Reading a binder against a threonine transporter, one swap at a time

The target is a threonine transporter from Bacteroidota, and the sequence shown may be only one domain of it: MNNYIIHPFNNKIETGLRILSVLNATYPKSYDLQSIVYLDYLTVHSGDFDFKMISLHPSVQNRKGELLIRREMILSSIDLFIEKGLIEKLYTDQGIEYIASDQSTTFLDTLSEEYLLNLQTRSIWVNEYLENLNSKTLKEIMMDFIKNGNSNLDII

The binder is a small helical protein, and the design we start from is this: QEERAERSSGDSPAARAVRARLRALFRQLYRAVAREDREARSAVIEELIDVLSEGLREFPDDPALRRRAERLRRLAALLERQ

This is the structural model for those sequences.
Amino acid sequence: MNNYIIHPFNNKIETGLRILSVLNATYPKSYDLQSIVYLDYLTVHSGDFDFKMISLHPSVQNRKGELLIRREMILSSIDLFIEKGLIEKLYTDQGIEYIASDQSTTFLDTLSEEYLLNLQTRSIWVNEYLENLNSKTLKEIMMDFIKNGNSNLDII
Amino acid sequence: QEERAERSSGDSPAARAVRARLRALFRQLYRAVAREDREARSAVIEELIDVLSEGLREFPDDPALRRRAERLRRLAALLERQ
């Protein structure tokens, strides 16, 4: 009973599935924690970035606060998925990065066809959004978005 | 136990290569779906069928290959209704 109230949209498992899906879609790329936080933000709030997309989570006014809260859940989810052998930690010249493991496809195959299709096509949309940024980085886009909010996109 | 005696069929370089090809092809399938590219979708499904058929001929008891084949059948049926 109380568990349903505590974790409506951001439980550790659902968060880990979204992250694993994006890591699968971008394979063999690896990402540091902050980049994963931004990728998941793009995943759950995709409607804020493309009006053709329907967001997975409701919009939140305090975007900076939301990212700080989500960072803790995301790290917890990554640690769980590393423990399960689904995500691997890499020690790179740029620091700690994360990548989907070889076993991740076996796990994703346990999901229903509709759920997996929806998850993977959204993660592909995220990857293609990144590829179309040209001269800007993910971090630059997200920093601008957090500072300016949706109201800046509506005002000239 | 007994599945560990079958480990060589599942862990061989050839079996790993088939599974890697399948991983890449499924990613291409989801890309074709996301782009609404039906021609690419059909082409990738045909290649998936070929790779899975060959893989299951070589490794008929590989549970990962069996799951991927079942996944493909269900995904293809779902996509045909759309």
């Amino acid at each position: 009973m109380n568990n349903y109230i505590i974790h409506p949209f951001n439980n550790k498992i659902e968060t880990g599935l979204r992250i694993l899906s994006v890591l699968n879609a971008t394979y063999p790329k690896s990402y540091d924690l902050q980049s994963i936080v931004y990728l998941d933000y793009l995943t759950v709030h995709s409607g804020d970035f493309d009006f053709k997309m329907i967001s997975l989570h409701p919009s939140v006014q305090n975007r900076k606060g939301e990212l700080l809260i989500r960072r803790e859940m995301i790290l917890s989810s990554i640690d769980l998925f590393i423990e399960k052998g689904l995500i691997e930690k890499l020690y790179t010249d740029q620091g700690i990065e994360y990548i989907a493991s070889d076993q991740s496809t076996t796990f994703l195959d346990t999901l229903s066809e509709e759920y997996l299709l929806n998850l993977q096509t959204r993660s592909i949309w995220v990857n293609e959004y990144l590829e179309n940024l040209n001269s800007k980085t993910l971090k630059e886009i997200m920093m601008d978005f957090i500072k300016n909010g949706n109201s800046n996109l509506d005002i000239i | 136990q007994e599945e560990r005696a079958e480990r060589s069929s599942g862990d061989s370089p050839a079996a790993r290569a088939v599974r890697a090809r399948l991983r890449a092809l499924f990613r291409q399938l989801y890309r074709a779906v996301a782009r609404e590219d039906r021609e690419a979708r059909s082409a990738v499904i045909e290649e998936l069928i070929d790779v899975l058929s060959e893989g299951l001929r070589e490794f008929p008891d590989d549970p990962a290959l069996r799951r991927r084949a079942e996944r493909l059948r269900r995904l293809a049926a779902l996509l045909e209704r759309q």

Where do the two meet? On the target, the site begins around N24, A25 and Y27, takes in the stretch from A100 to T106, continues through D109 to E114, and runs along a helix from L116 to E128. Some of that surface is acidic (D102, D109, E113, E114, E128), some is greasy (L116, L117, I124), and some is small and polar (S101, S104, T105, T106).

The binder answers with two of its helices. From helix 2, R23 reaches Y27, S101, S104 and T105, R27 lies against A25, Y30 sits on L116, L117 and Q120, and R31 and R35 both pair with E128. From helix 4, R68 pairs with D109, R71 with D109 and E113, and R74 with E113, while L75 and L78 rest nearby. Such a pairing of opposite charges is called a salt bridge.

Everything said here about structure or binding comes out of a computer model, and none of it has been measured at the bench. At each step we change the best design so far and ask what the model expects.

Does R68A gain or lose affinity relative to the starting design? It is predicted to lose a great deal, so the starting design stays. R68, on helix 4, lies against the target's D109 and forms a salt bridge with it. With alanine there, the model no longer settles on a believable way for the two proteins to dock, so the new contacts can't be read. The likely reason is that alanine is small and uncharged, with nothing to offer an acid.

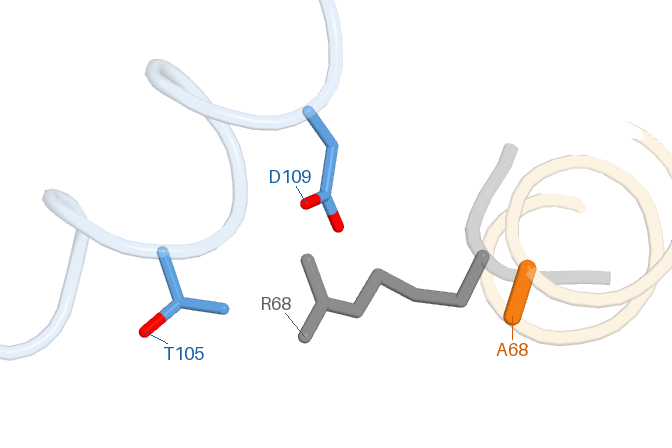
Close-up of R68A near the target's T105 and D109, with the old side chain in gray, the new one in orange and the target's residues in blue. The close-ups each come from a single predicted structure, whose polar contacts are dashed; the text counts only contacts that most of the models share.

What does R68Y do to binding? It is predicted to weaken it, and the starting design is kept. Tyrosine is large, unlike alanine, yet the docking again comes out uncertain. Size alone doesn't seem to replace R68; what both swaps remove is the positive charge facing D109.

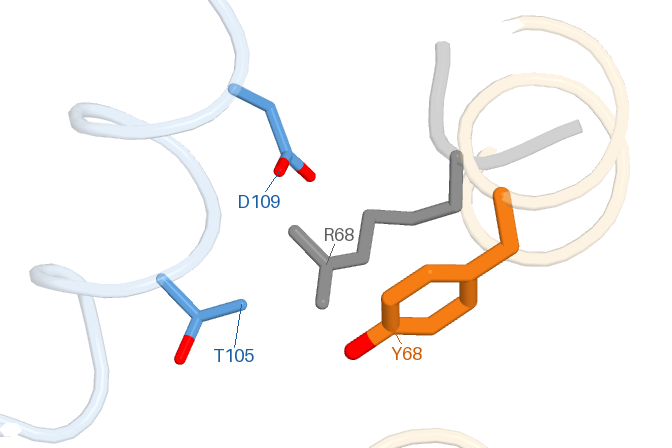
Close-up of R68Y near the target's T105 and D109.

We have to decide which designs to keep, so should L78H bind worse than the starting design? No, it is predicted to bind far better, and it becomes the best design so far. Position 78 is on helix 4, beside the target's E113 and E114, and histidine touches the same two residues that leucine did. Histidine is polar and can carry some positive charge, which probably suits two acids better than a greasy side chain does. Other contacts shift as well: R23 gains a hydrogen bond to N24, R67 now touches T106 and R68 touches T105, while R71 no longer rests against E113.

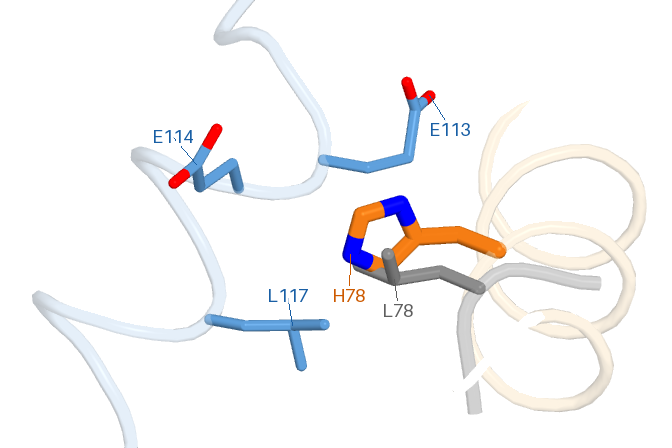
Close-up of L78H near the target's E113, E114 and L117.

Does R23Q gain or lose affinity? It is predicted to lose affinity, so the design with H78 stays. R23, on helix 2, hydrogen-bonds to N24, S104 and the backbone of S101, pairs with D102 and lies against Y27. Glutamine keeps none of that and touches only T105. It is shorter than arginine and has no charge, which may be why it can't hold the same neighbors.

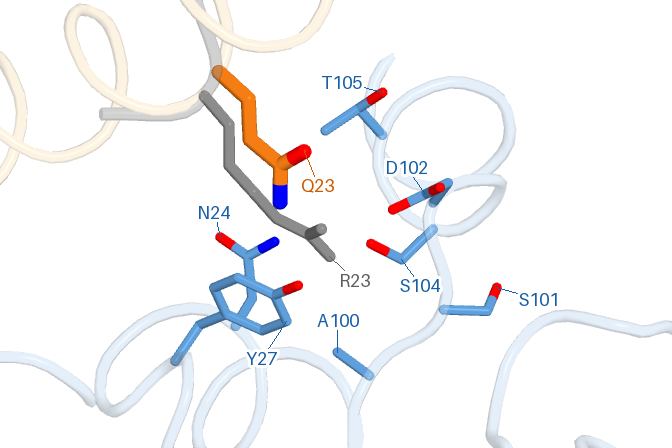
Close-up of R23Q near the target's N24, Y27, A100, S101, D102, S104 and T105.

And what does R23L do at that same position? Nothing notable: binding is predicted to hold about steady, and the best design so far is unchanged. Leucine gives up all the polar contacts, just as glutamine does, so their loss can't by itself explain the glutamine result. One difference is that leucine still rests against Y27, a greasy and aromatic neighbor that may partly make up for the rest. Two contacts also appear elsewhere, from R27 to the backbone of Y27 and from R67 to T106.

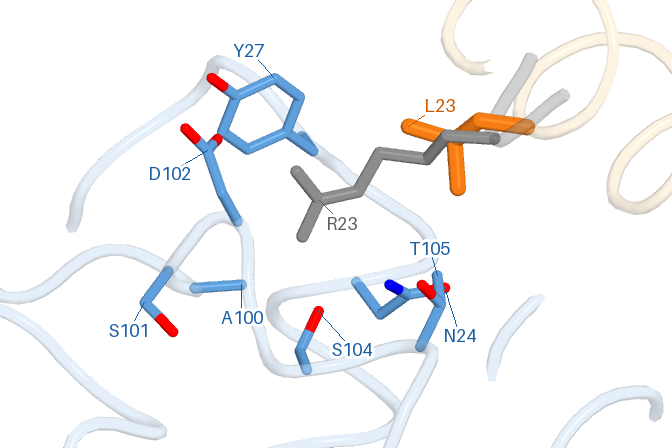
Close-up of R23L near the target's N24, Y27, A100, S101, D102, S104 and T105.

Should R67H bind worse than the best design so far? Yes, it is predicted to be worse, and it is not carried forward. R67, on helix 4, lies against T106. Histidine loses that contact and gets only a faint touch on D109, and the neighboring R68 lets go of T105. Histidine is shorter than arginine, which may leave it short of T106.

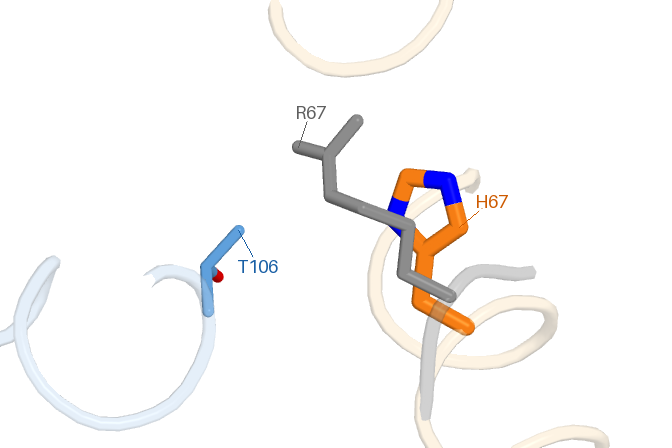
Close-up of R67H near the target's T106.

Does R35L gain or lose affinity? It is predicted to lose affinity, and the best design so far stays. R35, on helix 2, has one job at the interface, a salt bridge with E128 on the target. Leucine can't pair with an acid, and it finds no lasting contact of its own. The lost charge pairing is the natural suspect.

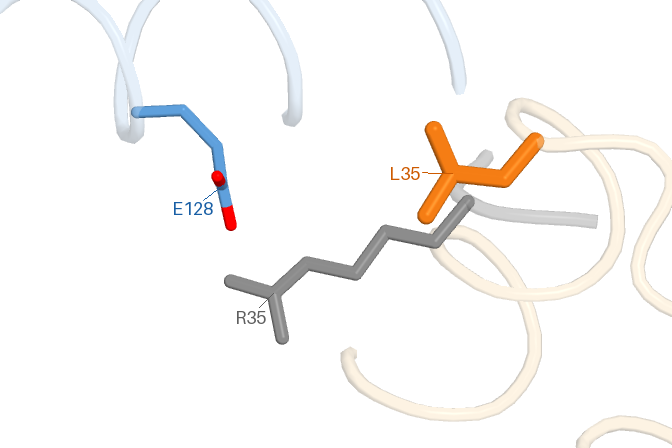
Close-up of R35L near the target's E128.

What does R27N do to binding? It is predicted to strengthen it, so N27 joins H78 in the best design so far. R27, on helix 2, merely lies against A25, a small residue that makes no use of arginine's charge. Asparagine instead hydrogen-bonds to N24, both to its side chain and to its backbone. A short polar side chain seems to match this polar neighbor well. The one loss elsewhere is L79's contact with L117.

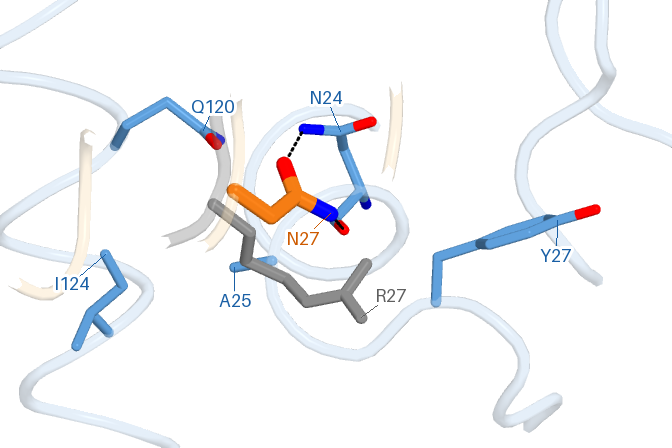
Close-up of R27N near the target's N24, A25, Y27, Q120 and I124.

Now two swaps together, R68H and R74H: should the pair bind worse than the best design so far? Yes, far worse by prediction, and neither is kept. H68 still touches T105, adds T106 and hydrogen-bonds to D109, but the salt bridge is gone. H74 still rests on E113, and its salt bridge is gone too. Histidine is mostly uncharged at neutral pH, so it is probably a weak stand-in for arginine opposite an acid. Which of the two swaps costs more, this step can't say.

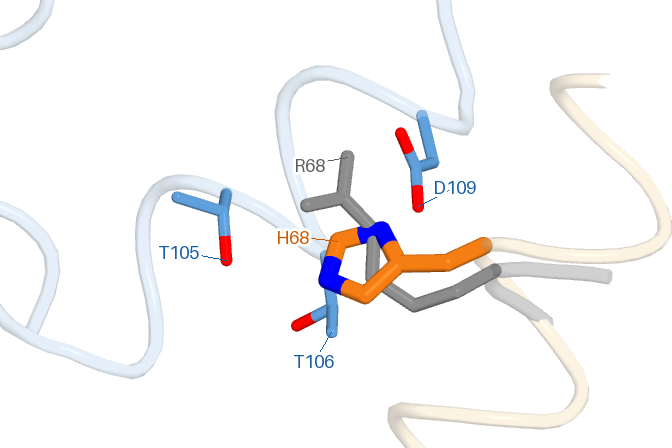
Close-up of R68H, from the R68H and R74H pair, near the target's T105, T106 and D109.

Do R67K and R71T, made together, gain or lose affinity? They are predicted to gain, and both enter the best design so far, alongside H78 and N27. K67 keeps the contact with T106 and adds D109 and T110. T71 gives up arginine's salt bridges with D109 and E113 and its hold on the backbone of L111, keeping a hydrogen bond to D109. Meanwhile R74 now hydrogen-bonds to the backbone of D109 and L111, and R19 pairs with D102. Perhaps R74 covers much of what R71 did, but the two swaps came together and neither can be given the credit.

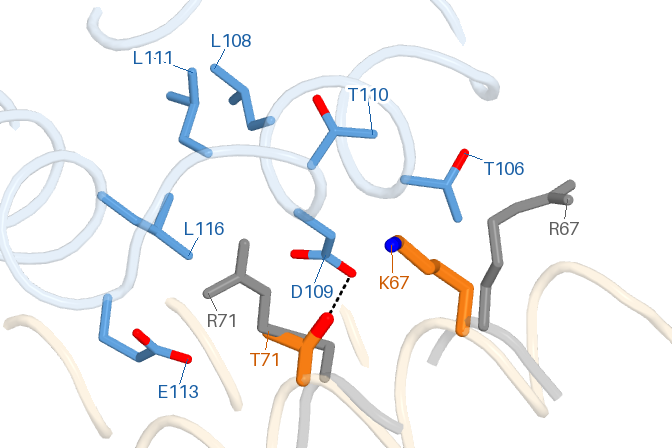
Close-up of R67K and R71T near the target's T106, L108, D109, T110, L111, E113 and L116.

What do Y30V and R35P do to binding as a pair? They are predicted to weaken it severely, and the best design so far stands. Y30, on helix 2, lies across L117, Q120 and I124, and R35 pairs with E128. With both changed, the model finds no docking it can trust. Valine is much smaller than tyrosine, and proline tends to disrupt helices, so either could be at fault.

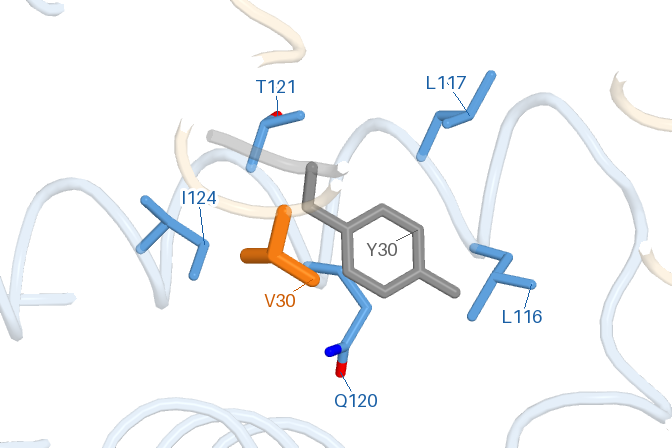
Close-up of Y30V, laid onto the earlier design's pose, near the target's L116, L117, Q120, T121 and I124.

Should R31K bind worse than the best design so far? No, it is predicted to be about the same, and R31 is retained. R31, on helix 2, rests on I124 and E128 and pairs with E128. Lysine keeps only the contact with I124, even though it is also positively charged. The pairing with E128 from this position therefore looks dispensable, perhaps because R35 pairs with the same acid.

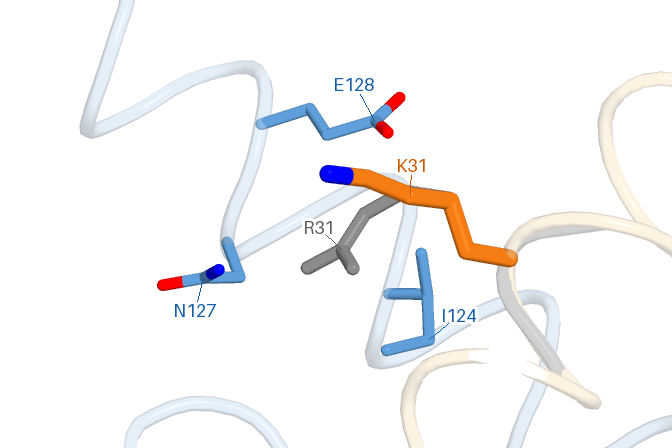
Close-up of R31K near the target's I124, N127 and E128.

Do N27S and R74I together gain or lose affinity? They are predicted to lose affinity, and neither is carried forward. N27 hydrogen-bonds to the backbone of N24 and rests on I124; the smaller serine has only a light touch on each. I74 stays against E113 but drops the salt bridge with it, along with the hydrogen bonds to the backbone of D109 and L111. An uncharged, greasy side chain can't pair with an acid, though the blame may be shared between the two positions.

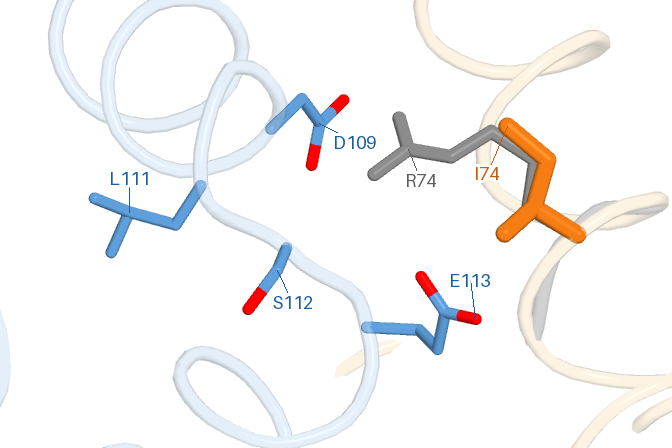
Close-up of R74I, from the N27S and R74I pair, near the target's D109, L111, S112 and E113.

What do R23K and R35E do to binding together? They are predicted to weaken it, so the best design so far remains. K23 keeps Y27 and touches N24, but loses the hydrogen bonds to N24 and to the backbone of S101. E35 puts a negative charge close to the negative E128, where the two should repel. That makes R35E an obvious suspect, but not a proven one. R19 also loses D102, and K67 loses T106 and T110.

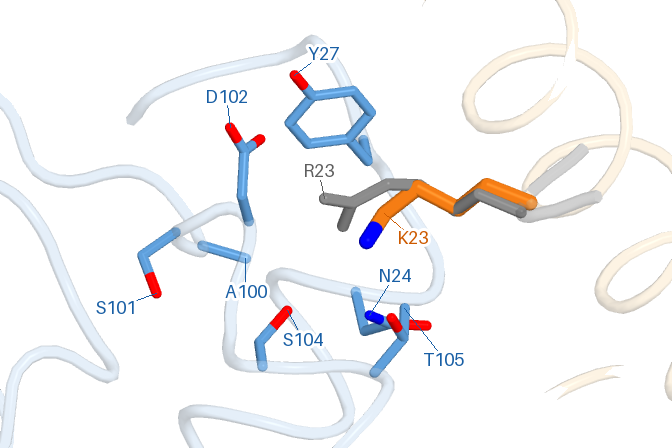
Close-up of R23K, from the R23K and R35E pair, near the target's N24, Y27, A100, S101, D102, S104 and T105.

Should Y30E, this time alone, bind worse than the best design so far? Yes, far worse by prediction, and Y30 stays. The docking becomes unreliable again, so there are no new contacts to compare. Here only position 30 has changed. Glutamate brings a negative charge to a place where tyrosine lay against the greasy L117 and I124, which is probably a poor match.

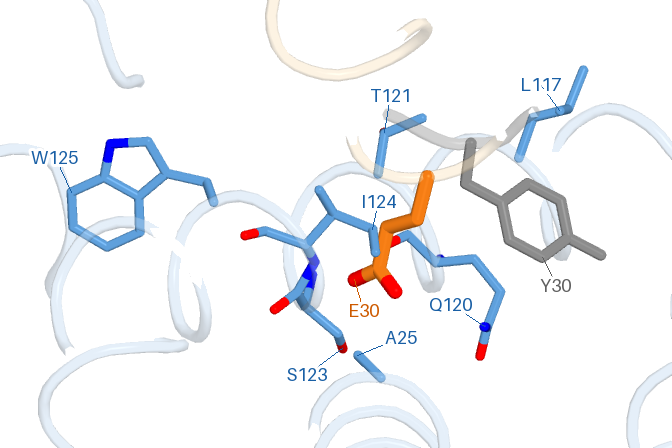
Close-up of Y30E, laid onto the earlier design's pose, near the target's A25, L117, Q120, T121, S123, I124 and W125.

Does R68L gain or lose affinity? It is predicted to lose a great deal, and R68 stays. Leucine grazes T105 and has no contact with D109, while K67 lets go of T110. As with the other swaps at this position, the salt bridge with D109 is gone, and leucine has no charge with which to rebuild it.

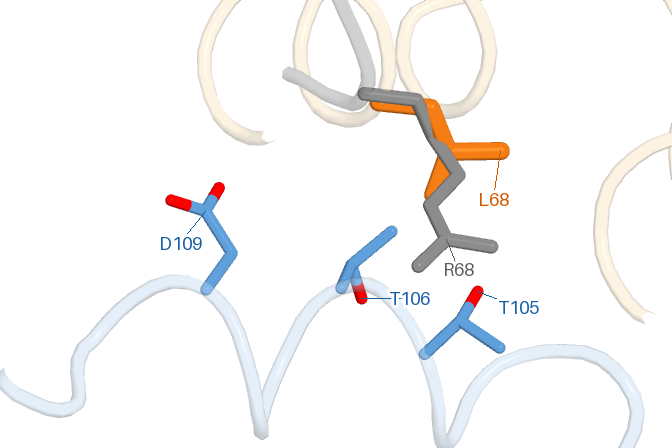
Close-up of R68L near the target's T105, T106 and D109.

What does R19N do to binding? Nothing notable: the prediction is about the same, and R19 is retained. R19, on helix 2, pairs with D102. Asparagine has no charge and finds no lasting contact, yet little changes. This salt bridge seems to add little, a reminder that a contact we can see isn't always one that counts.

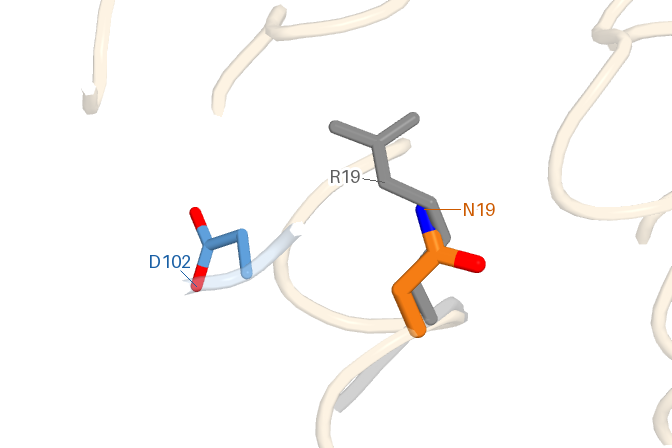
Close-up of R19N near the target's D102.

Should R23K and L75A, made together, bind worse than the best design so far? Yes, far worse by prediction, and neither is kept. K23 loses Y27, T105 and S101, and holds only the backbone of N24. A75, on helix 4, still touches L117 but no longer reaches E113 or L116, as expected of a much smaller side chain. R19, N27 and A34 each lose a contact as well. The pair can't tell us how the damage divides.

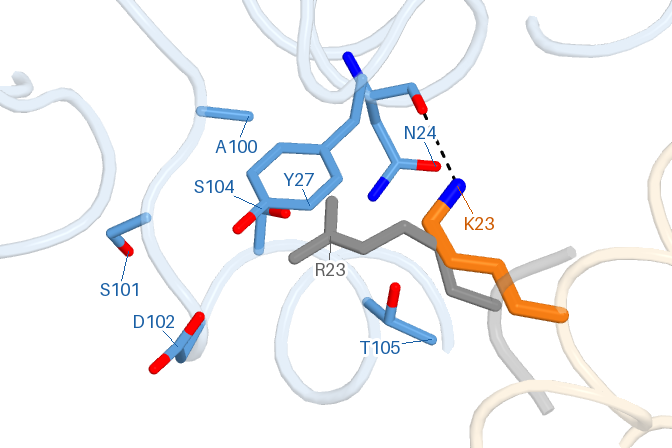
Close-up of R23K, from the R23K and L75A pair, near the target's N24, Y27, A100, S101, D102, S104 and T105.

Does R74Y gain or lose affinity? It is predicted to lose affinity, and the best design so far is unchanged. Tyrosine still rests on E113, but the salt bridge with it is gone, and so are the hydrogen bonds to the backbone of D109 and L111. R23 picks up a salt bridge with D102, which doesn't rescue the design. Contact with E113 without a positive charge seems not to be enough.

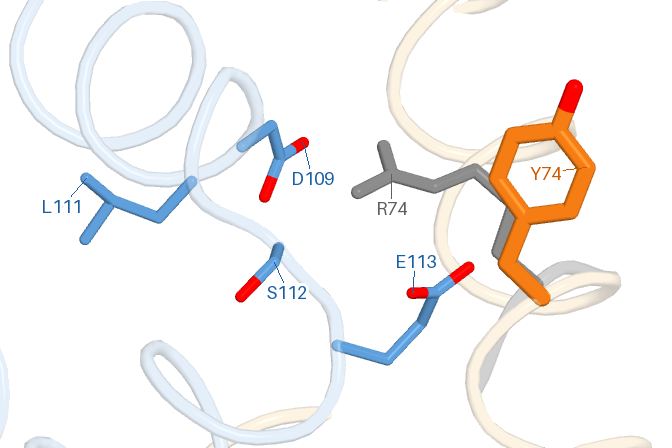
Close-up of R74Y near the target's D109, L111, S112 and E113.

So the best design overall is the one carrying L78H, R27N, R67K and R71T, predicted to bind far better than the starting design: QEERAERSSGDSPAARAVRARLRALFNQLYRAVAREDREARSAVIEELIDVLSEGLREFPDDPALRKRAETLRRLAAHLERQ

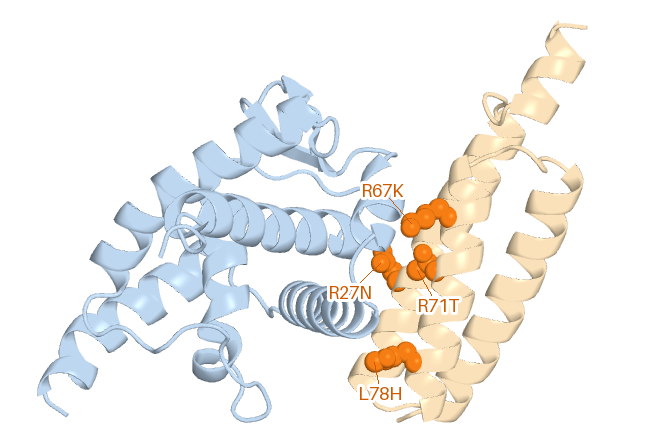
The whole final complex, with the target in pale blue, the binder in pale orange and the side chains that differ from the start as orange spheres.

What, then, does this target want from a binder? Above all, the predictions favor positive charge opposite its acids, at particular places. Position 68 wants arginine facing D109: alanine, tyrosine and leucine each fail there alone, and histidine fails as part of a pair. Position 74 wants arginine for E113 and the nearby backbone, since tyrosine alone is worse, and histidine and isoleucine are worse in pairs. Position 35 wants a positive charge for E128; leucine alone is worse, and glutamate and proline both appear in losing pairs.

Not every charge matters equally. R19 can become asparagine, and R31 can become lysine, with little predicted change. Position 23 is less clear: leucine is tolerated, glutamine is not, and lysine has been tried only in losing pairs, so keeping contact with Y27 is a sensible but tentative aim.

Elsewhere the needs differ. Position 30 favors a large aromatic side chain against L117 and I124, and a negative charge should be avoided there. Position 27 favors asparagine beside N24, and position 78 favors histidine over leucine beside E113 and E114. Lysine at 67 with threonine at 71 is favored as a pair, while histidine at 67 is not. Leucine at 75 is best left alone, though its one test came with another swap. The broad advice is to match the acids with positive charge, cover the greasy patch with something large, and be wary of trading a well-placed arginine for a side chain that merely fills the space.